# A minibinder against a Bdellovibrio CBS domain protein

The surface covered by the binder runs along an exposed strand of the target and onto the loops and helix beside it, mixing open backbone, nonpolar side chains and charged groups. The target is a CBS domain-containing protein from an unclassified Bdellovibrio, and the sequence here may be just one domain of it.

Target sequence: MAKLARDVMSNNVITVSVGTTLADARQVMERNQIRHLPVLDTDEQIVGVLSQRDLLKNANSYHSRVEDFMSRPVVWMAHDLPLHSAIEKMLDLKISSILVGDEENQLIGIVTTDDLLRLLAQSLDKVPRKQTLSTLFDIESLDEIAYKISQTGI

Starting minibinder, 67 residues: DYYYFRDFSLRRFRLRGRRAFLFIFRRSRAYRRYKRRIFRAAFKELGIVVTYYDPRRGEYIILVVLN

Folding the sequences together gives this model.
Amino acid sequence: MAKLARDVMSNNVITVSVGTTLADARQVMERNQIRHLPVLDTDEQIVGVLSQRDLLKNANSYHSRVEDFMSRPVVWMAHDLPLHSAIEKMLDLKISSILVGDEENQLIGIVTTDDLLRLLAQSLDKVPRKQTLSTLFDIESLDEIAYKISQTGI
Amino acid sequence: DYYYFRDFSLRRFRLRGRRAFLFIFRRSRAYRRYKRRIFRAAFKELGIVVTYYDPRRGEYIILVVLN
Repeated sequence: MAKLARDVMSNNVITVSVGTTLADARQVMERNQIRHLPVLDTDEQIVGVLSQRDLLKNANSYHSRVEDFMSRPVVWMAHDLPLHSAIEKMLDLKISSILVGDEENQLIGIVTTDDLLRLLAQSLDKVPRKQTLSTLFDIESLDEIAYKISQTGI
Repeated sequence: DYYYFRDFSLRRFRLRGRRAFLFIFRRSRAYRRYKRRIFRAAFKELGIVVTYYDPRRGEYIILVVLN
């Protein structure tokens, strides 16, 4: 059965506002174990997405504001878009996240490369097999491995 | 194809064989009012919507790409 964007999206989307410093945004990402933050303007409109990659590229910009370094074009999709279409768009546009909206223009989720890697890992684990090194690690170790894979790209 | 309306301009074109619609607004109120209609229409067609504010030109941009 084909999966849809809503089947894999993260529902609890954490945002920051314009004026937030990169240092504060880094703390939000670390505290919540996320790598993408949509940015709201004073009218509560999404005006960009800040990624962990944006933070890493600008290590000396500690006091700078998120709106100075965020990705400005914001890409949106419907919650019922087939997942393969979402993946193709992420590859074509070379982006690591797409926002999911409803018919009321409300942000209801986000699909990230981390979400896709977690889905892949879950799919691979359903194949019957003997005990592996992954069963010897705690749950945090599996997340660390998935994170390392996402850092090497596709 | 460019079209000029009171509240926005619209360009229709093809992007890699897909229909694309570029809306440009100069006023935030008009942008917010029309954004909802545009999203609803695009999502009904399972389209992708890209939003962007250009601070240099003071323009609010919506790009819709359909299948």

At the outset, the binder's fourth strand pairs with the target's backbone at Val74 and Trp76, while its helix lies over Trp76 and the nearby loops. All structures and outcomes here are computed rather than measured, and real binding may differ. Each trial mutates the best design so far, called the parent, and is compared with it.

## Trial 1: Positions 43 and 51

Mutating phenylalanine 43 to tyrosine and threonine 51 to leucine makes predicted binding far weaker. In the parent, Phe43 on the binder's helix nestles among target Trp76, Met77, Ala78, Gly101 and Asp102. Thr51, on the fourth strand, pairs with the backbone of target Val74 and hydrogen-bonds to Trp76.

The variant has no reliable placement on the target. A hydroxyl added in a snug site could be responsible, as could the one removed from position 51. The starting design remains the parent.

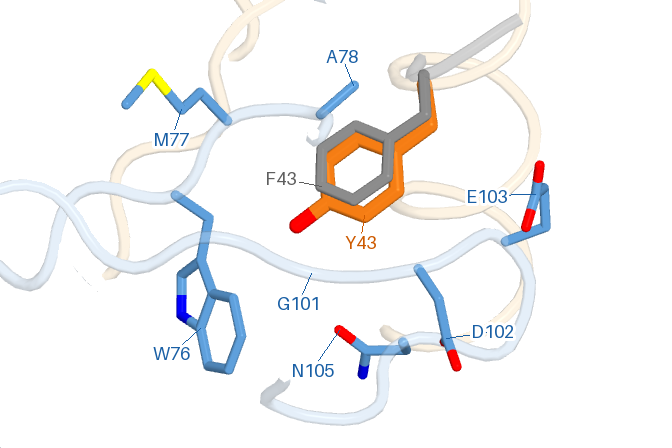
Phenylalanine 43 to tyrosine near target Trp76, Met77, Ala78 and Gly101, with the old side chain gray, the new one orange and target residues blue. These views use one predicted model apiece and draw its polar contacts as dashes; a bond that most other predictions lack is treated as absent in the text.

## Trial 2: Position 52

Changing tyrosine 52 to glutamine brings a large predicted loss. The binder's Tyr52, on the fourth strand, rests against target Arg72 and Pro73, and with glutamine the complex can no longer be modelled with confidence. A polar amide is probably a poor cover for the proline ring and the hydrocarbon stem of the arginine. Tyrosine stays.

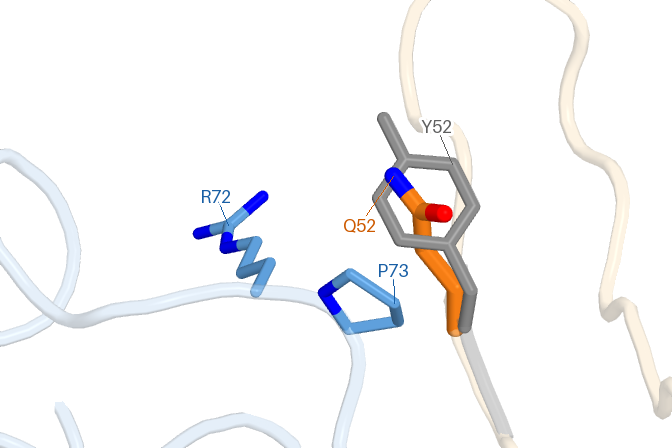
Tyrosine 52 to glutamine, with target Arg72 and Pro73.

## Trial 3: Positions 16 and 39

With arginine 16 to threonine and phenylalanine 39 to asparagine, predicted affinity falls sharply. The binder's Arg16 is a loop residue with no lasting target contact in this parent, whereas Phe39 reaches from the helix to target Trp76 and Asn105.

No dependable binding geometry emerges. Taking an aromatic partner away from Trp76 seems the likelier cause, though the mutations are not tested apart. Neither is kept.

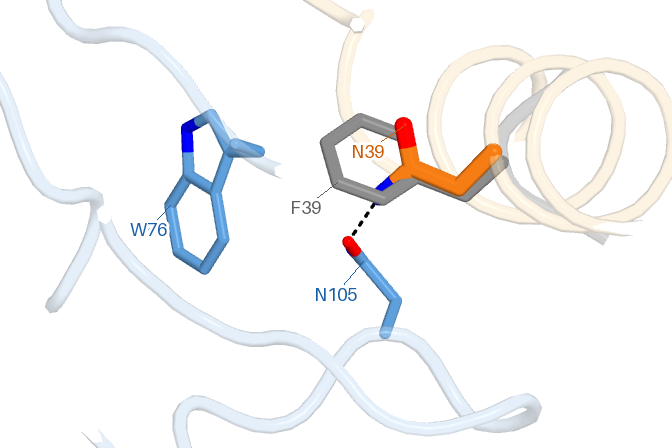
Phenylalanine 39 to asparagine, with target Trp76 and Asn105.

## Trial 4: Positions 35 and 48

Lysine 35 to alanine together with isoleucine 48 to glutamate yields a much poorer predicted binder. Lys35, on the binder's helix, hydrogen-bonds to target Gln45 and touches Asn105. Ile48, on the fourth strand, lies against target Met77 and Lys89.

The variant's position on the target is uncertain. Alanine cannot make the hydrogen bond, and glutamate puts a charge into a site where shedding its water may cost more than nearby Lys89 can repay. The parent is unchanged.

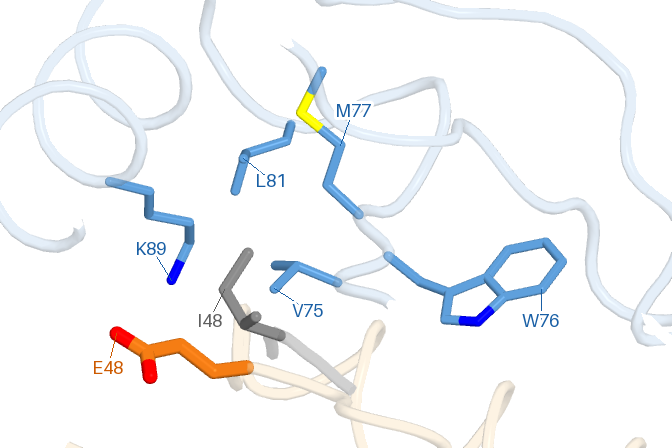
Isoleucine 48 to glutamate, with target Val75, Trp76, Met77, Leu81 and Lys89.

## Trial 5: Position 46

Mutating leucine 46 to tryptophan makes predicted binding stronger. Leu46, in the binder loop between the helix and the fourth strand, lies on target Asp80 and Leu81, while the tryptophan only grazes Lys89.

Its own contacts therefore do not explain the gain, which may come from a reseating of the binder. Binder Gly47 forms a backbone hydrogen bond with target Ala78, extending the strand pairing, and binder Ser28 and Tyr31 reach target Asp43 and Gln45, respectively. This variant becomes the parent.

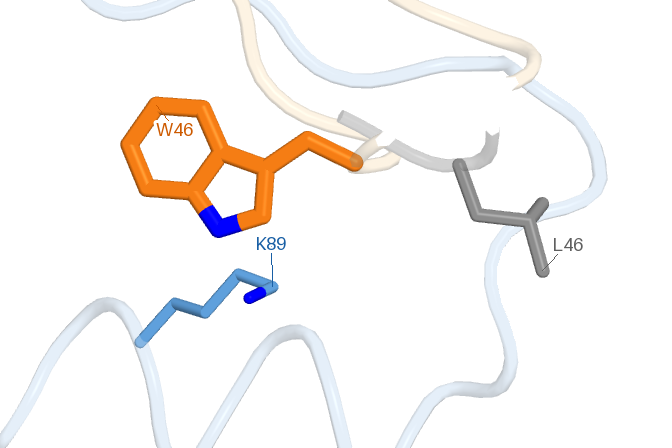
Leucine 46 to tryptophan in superimposed designs, with target Lys89.

## Trial 6: Positions 36 and 39

The combination of arginine 36 to tryptophan and phenylalanine 39 to aspartate is predicted to be very harmful. Both sit on the binder's helix, where Arg36 forms a salt bridge with target Glu104 and Phe39 meets target Trp76 and Asn105.

The variant finds no convincing fit. It gives up both a salt bridge and an aromatic contact, and adds negative charge near an acidic target loop. As in trial 3, Phe39 is lost alongside another residue, so its importance is suggested but not isolated. The pair is discarded.

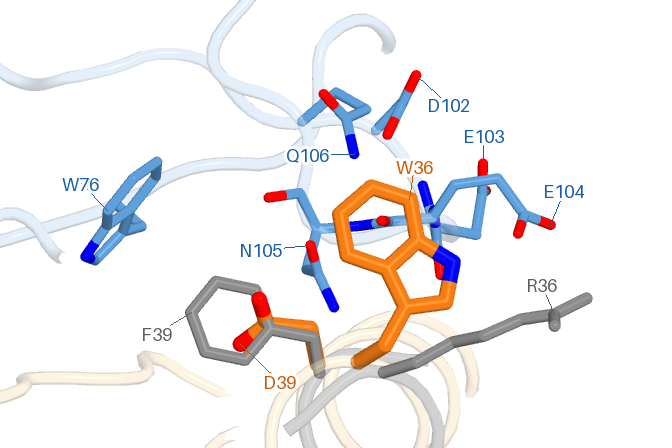
Arginine 36 to tryptophan and phenylalanine 39 to aspartate, overlaid on the parent complex, with target Trp76, Glu104 and Asn105.

## Trial 7: Positions 50 and 52

Predicted affinity rises with valine 50 to threonine and tyrosine 52 to methionine, both on the binder's fourth strand. Position 50 moves its contact from target Val75 to Pro73, and Met52 covers target Arg72 and Pro73 as tyrosine did. Threonine keeps the branched shape that suits a strand, and methionine offers a nonpolar surface that the glutamine of trial 2 lacked.

Binder Trp46 now hydrogen-bonds to target Asp80 and settles on Leu81 and Pro82, although the binder's Gly47 backbone bond and Tyr31 contact disappear. The gain cannot be assigned to either mutation alone, and both are carried forward.

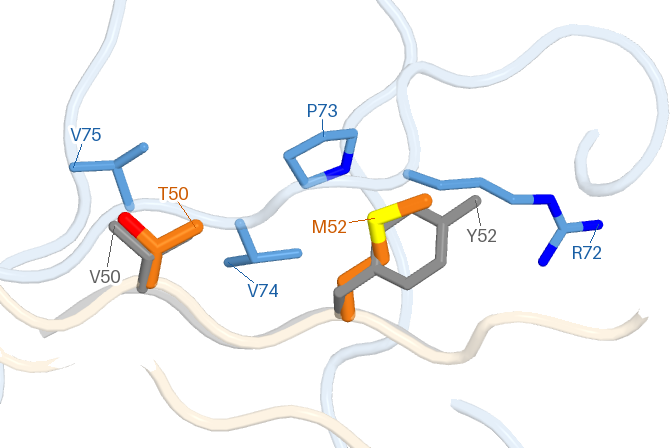
Valine 50 to threonine and tyrosine 52 to methionine, with target Arg72, Pro73, Val74 and Val75.

## Trial 8: Position 46

Changing tryptophan 46 to phenylalanine leaves predicted binding about the same. The smaller ring in the binder's loop still lies on target Asp80 and Leu81, but loses the hydrogen bond to Asp80 and the contact with Pro82. Binder Ile48 also parts from target Met77. The indole's hydrogen bond appears dispensable as long as a ring covers this patch. The parent keeps Trp46.

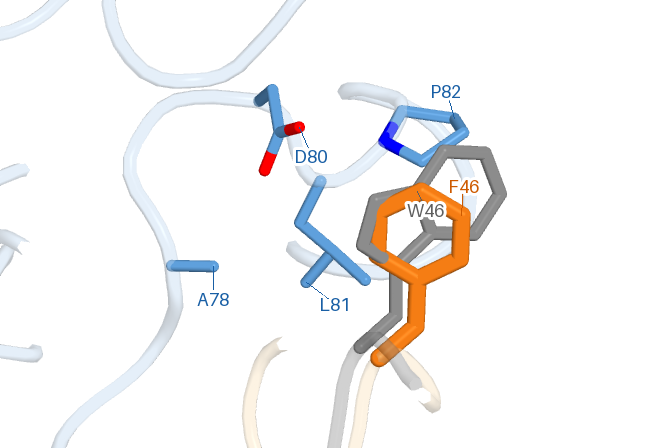
Tryptophan 46 to phenylalanine, with target Ala78, Asp80, Leu81 and Pro82.

## Trial 9: Positions 32 and 40

Arginine 32 to aspartate with arginine 40 to glutamine gives a poorer predicted binder. In the parent, these residues of the binder's helix form salt bridges, Arg32 with target Asp43 and Arg40 with target Glu104. Arg32 also touches target Gln45.

In the variant the binder shifts, Asp32 has no stable partner, and Gln40 leans on target Glu103 and hydrogen-bonds to its backbone. Losing positive charge opposite acidic loops plausibly explains the result. Both arginines are retained.

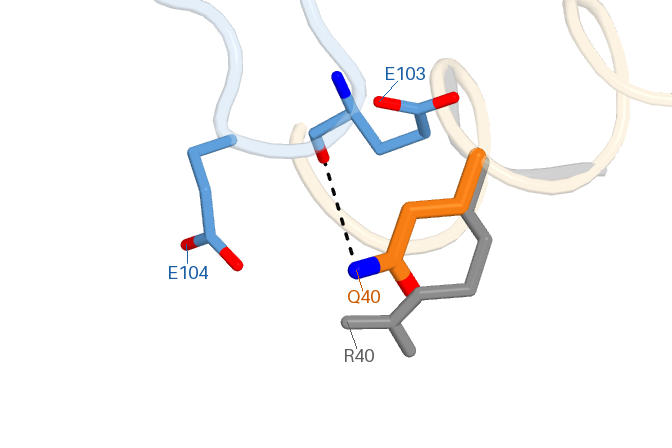
Arginine 40 to glutamine in superimposed designs, with target Glu103 and Glu104.

## Trial 10: Positions 2 and 18

Tyrosine 2 to isoleucine and arginine 18 to tyrosine together bring a predicted gain. Position 2, on the binder's first strand, has no persistent target contact before or after. On the third strand, Arg18 holds its positive charge close to target Lys89. Tyr18 removes that repulsion, lies across Lys89, Asp92 and Leu93 of the target helix, and hydrogen-bonds to Asp92.

Its neighbors join in: binder Leu15 meets target Leu93, and binder Arg16 bonds to the backbone of Asp92, despite approaching the positive Lys94. Some contacts with target Trp76, Glu104 and Asn105 fade. Tyr18 is the likelier source of the gain, though it is not isolated, and both mutations enter the new parent.

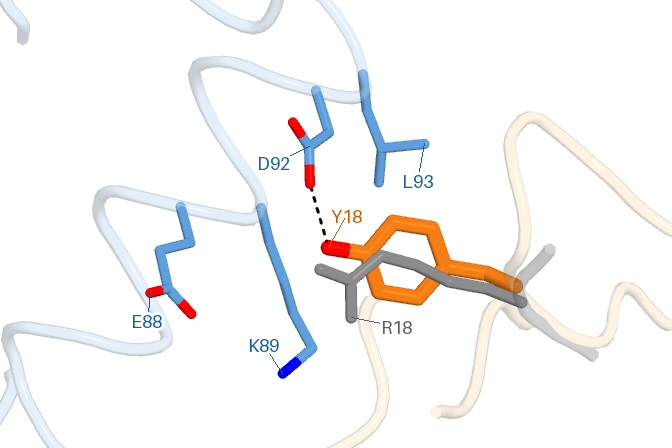
Arginine 18 to tyrosine in superimposed designs, with target Glu88, Lys89, Asp92 and Leu93.

## Trial 11: Positions 32 and 43

Predicted binding is weaker after arginine 32 to histidine and phenylalanine 43 to tyrosine, both on the binder's helix. Position 32 now makes no regular target contact with either side chain. Tyr43 keeps target Met77 and Ala78 and gains a hydrogen bond to Asn105, but lets go of Trp76 and Gly101.

Contacts rearrange elsewhere too, with binder Ile48 trading target Leu93 for Val75. The hydroxyl may pull the ring out of its seat, which would also fit trial 1, although neither trial tests it alone. The parent stands.

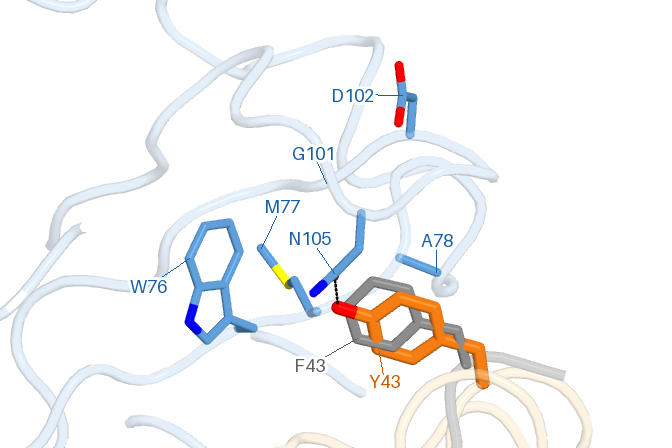
Phenylalanine 43 to tyrosine, with target Trp76, Met77, Ala78, Gly101 and Asn105.

## Trial 12: Position 48

Mutating isoleucine 48 to lysine causes a steep fall in predicted affinity. In this parent, Ile48 on the binder's fourth strand fits against target Lys89, Leu93 and Ile98, and the lysine variant cannot be placed with any certainty. It would bring a positive charge into a largely hydrophobic site next to another lysine. Taken with the glutamate of trial 4, this suggests that the site tolerates neither charge. Isoleucine stays.

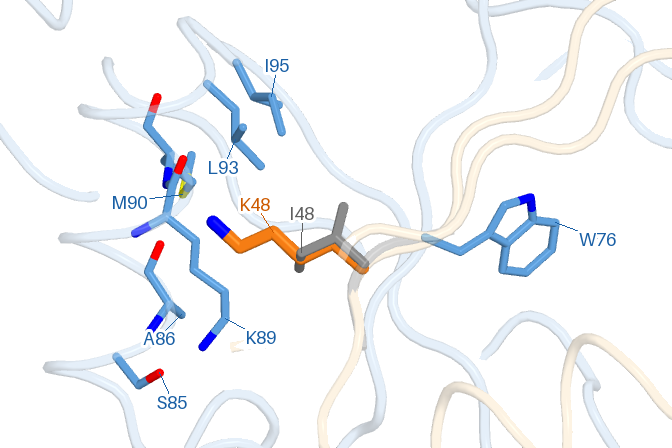
Isoleucine 48 to lysine, overlaid on the parent complex, with target Trp76, Lys89, Met90, Leu93 and Ile95.

## Trial 13: Position 49

Valine 49 to tyrosine is predicted to be strongly harmful. Both residues pair the binder's fourth strand with the backbone of target Trp76, and tyrosine adds side-chain contact with that residue. However, binder Phe43 leaves target Trp76, Met77 and Gly101 for His79 and Glu103. The larger side chain seems to crowd Phe43 out, gaining a local contact at the expense of a more valuable one. The mutation is dropped.

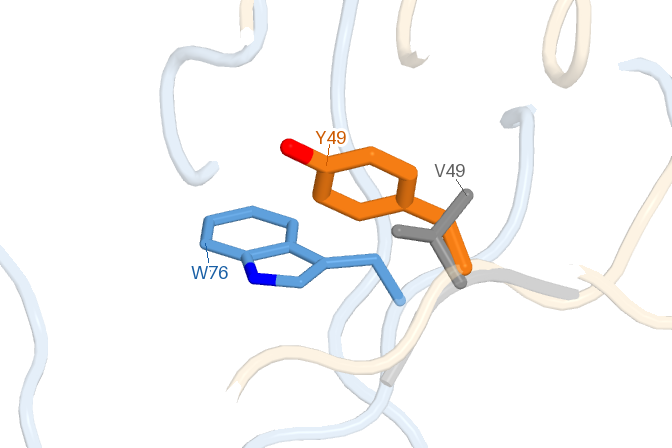
Valine 49 to tyrosine, with target Trp76.

## Trial 14: Position 16

Changing arginine 16 to valine results in a predicted loss. From its binder loop, Arg16 hydrogen-bonds to the backbone of target Asp92 and lies along Lys94, while valine keeps no hold on the target. Those contacts apparently outweigh the repulsion between arginine and lysine. A residue that was idle in trial 3 now contributes, and it is retained.

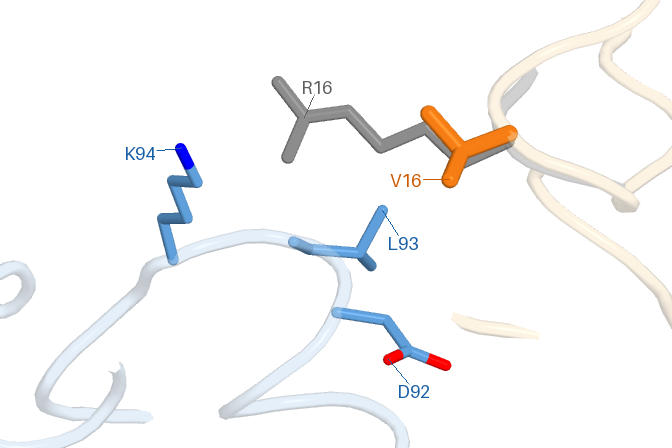
Arginine 16 to valine, with target Asp92, Leu93 and Lys94.

## Trial 15: Positions 46 and 50

Tryptophan 46 to phenylalanine plus threonine 50 to phenylalanine is predicted to be harmless, with no clear benefit. In the binder's loop, Phe46 covers target Asp80, Leu81 and Pro82 without tryptophan's hydrogen bond, much as in trial 8. On the fourth strand, Phe50 keeps threonine's contact with target Pro73 and also reaches Val75, Leu93 and Ile95. There is evidently room for a ring, but the contacts do not explain why the extra packing earns nothing. The parent is kept.

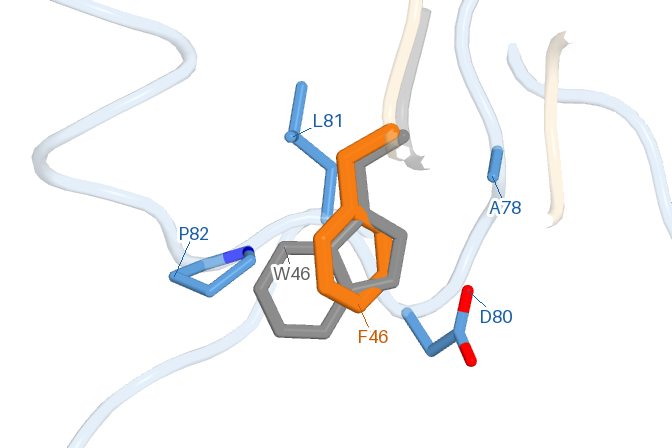
Tryptophan 46 to phenylalanine, with target Ala78, Asp80, Leu81 and Pro82.

## Trial 16: Positions 18 and 46

With tyrosine 18 to arginine and tryptophan 46 to asparagine, predicted affinity falls. Binder Arg18 gives up tyrosine's contacts with the target helix and again faces the like charge of Lys89. Binder Asn46 touches only target Leu81, losing Pro82 and the bond to Asp80.

The binder's Leu15 contact and Arg16 hydrogen bond vanish, while the contacts that faded in trial 10 return. This reversal supports a role for Tyr18, though the small polar residue at 46 may share responsibility. Neither mutation is adopted.

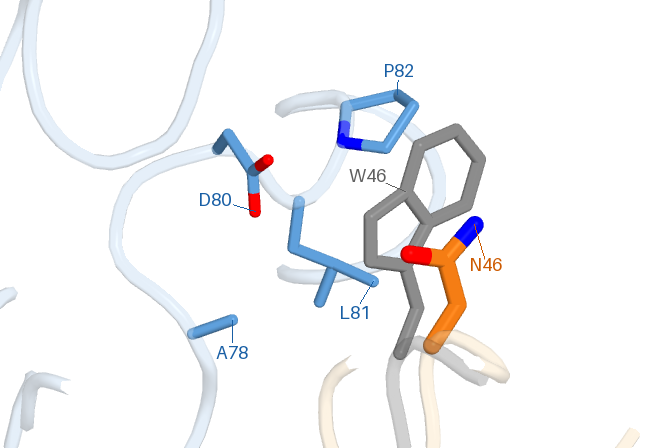
Tryptophan 46 to asparagine, with target Ala78, Asp80, Leu81 and Pro82.

## Trial 17: Positions 15 and 18

Leucine 15 to alanine combined with tyrosine 18 to phenylalanine makes a far poorer predicted binder. In the parent, Leu15 on the binder's second strand and Tyr18 on the third both touch target Leu93, and Tyr18 also meets Lys89 and bonds to Asp92.

Neither replacement stays in contact with the target, and binder Arg16 detaches too. The patch seems to work as a unit, needing the leucine's bulk, the tyrosine's hydroxyl, or both. The parent is left as it was.

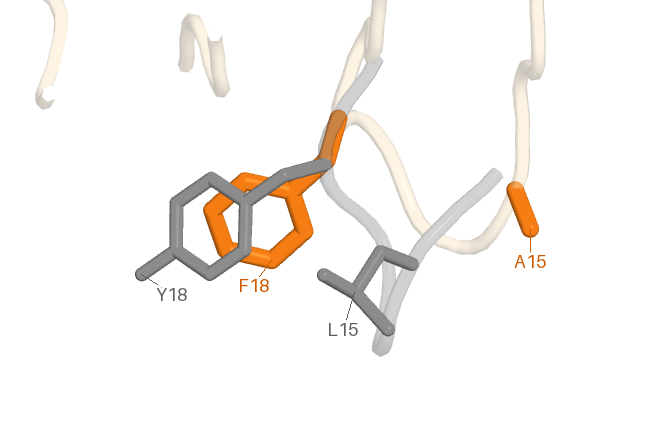
Tyrosine 18 to phenylalanine and leucine 15 to alanine, with the designs superimposed.

## What the target wants from a binder

The best design is the one from trial 10, carrying Ile2, Tyr18, Trp46, Thr50 and Met52. It is a far better predicted binder than the start, and its interface is modelled with confidence.

Final sequence: DIYYFRDFSLRRFRLRGYRAFLFIFRRSRAYRRYKRRIFRAAFKEWGIVTTMYDPRRGEYIILVVLN

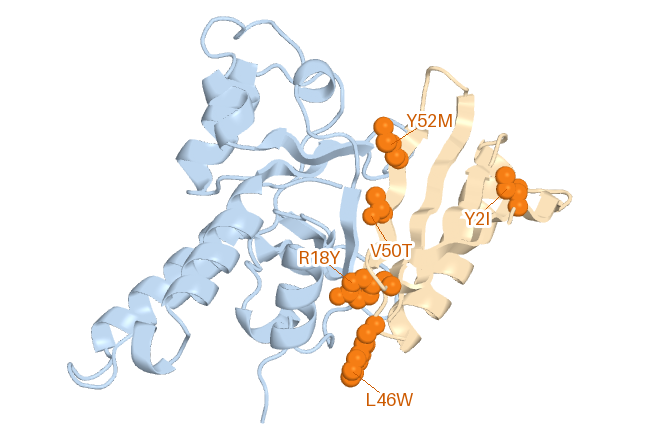
The whole final complex, with the target pale blue, the binder pale orange and side chains that differ from the start as orange spheres.

The predictions favor a binder strand that pairs through positions 49 and 51 with the backbone of target Trp76 and Val74. Around it they favor a hydrophobic residue at 48 against target Leu93 and Ile98, a compact one at 49, and methionine or tyrosine at 52 over target Pro73. Position 50 accepts varied sizes. Phenylalanines at 39 and 43 cover target Trp76, and either tryptophan or phenylalanine at 46 suits Leu81.

On the target helix, the predictions favor binder Leu15, Arg16 and Tyr18 together, combining packing on Leu93 with hydrogen bonds to Asp92. They disfavor charge at 48, bulk at 49 and glutamine at 52. With less certainty, because the mutations came in pairs, they also argue against small polar residues at 39 or 46, a hydroxyl at 43, positive charge at 18 facing target Lys89, and stripping positive charge from the binder's helix where it faces the target's acidic loops.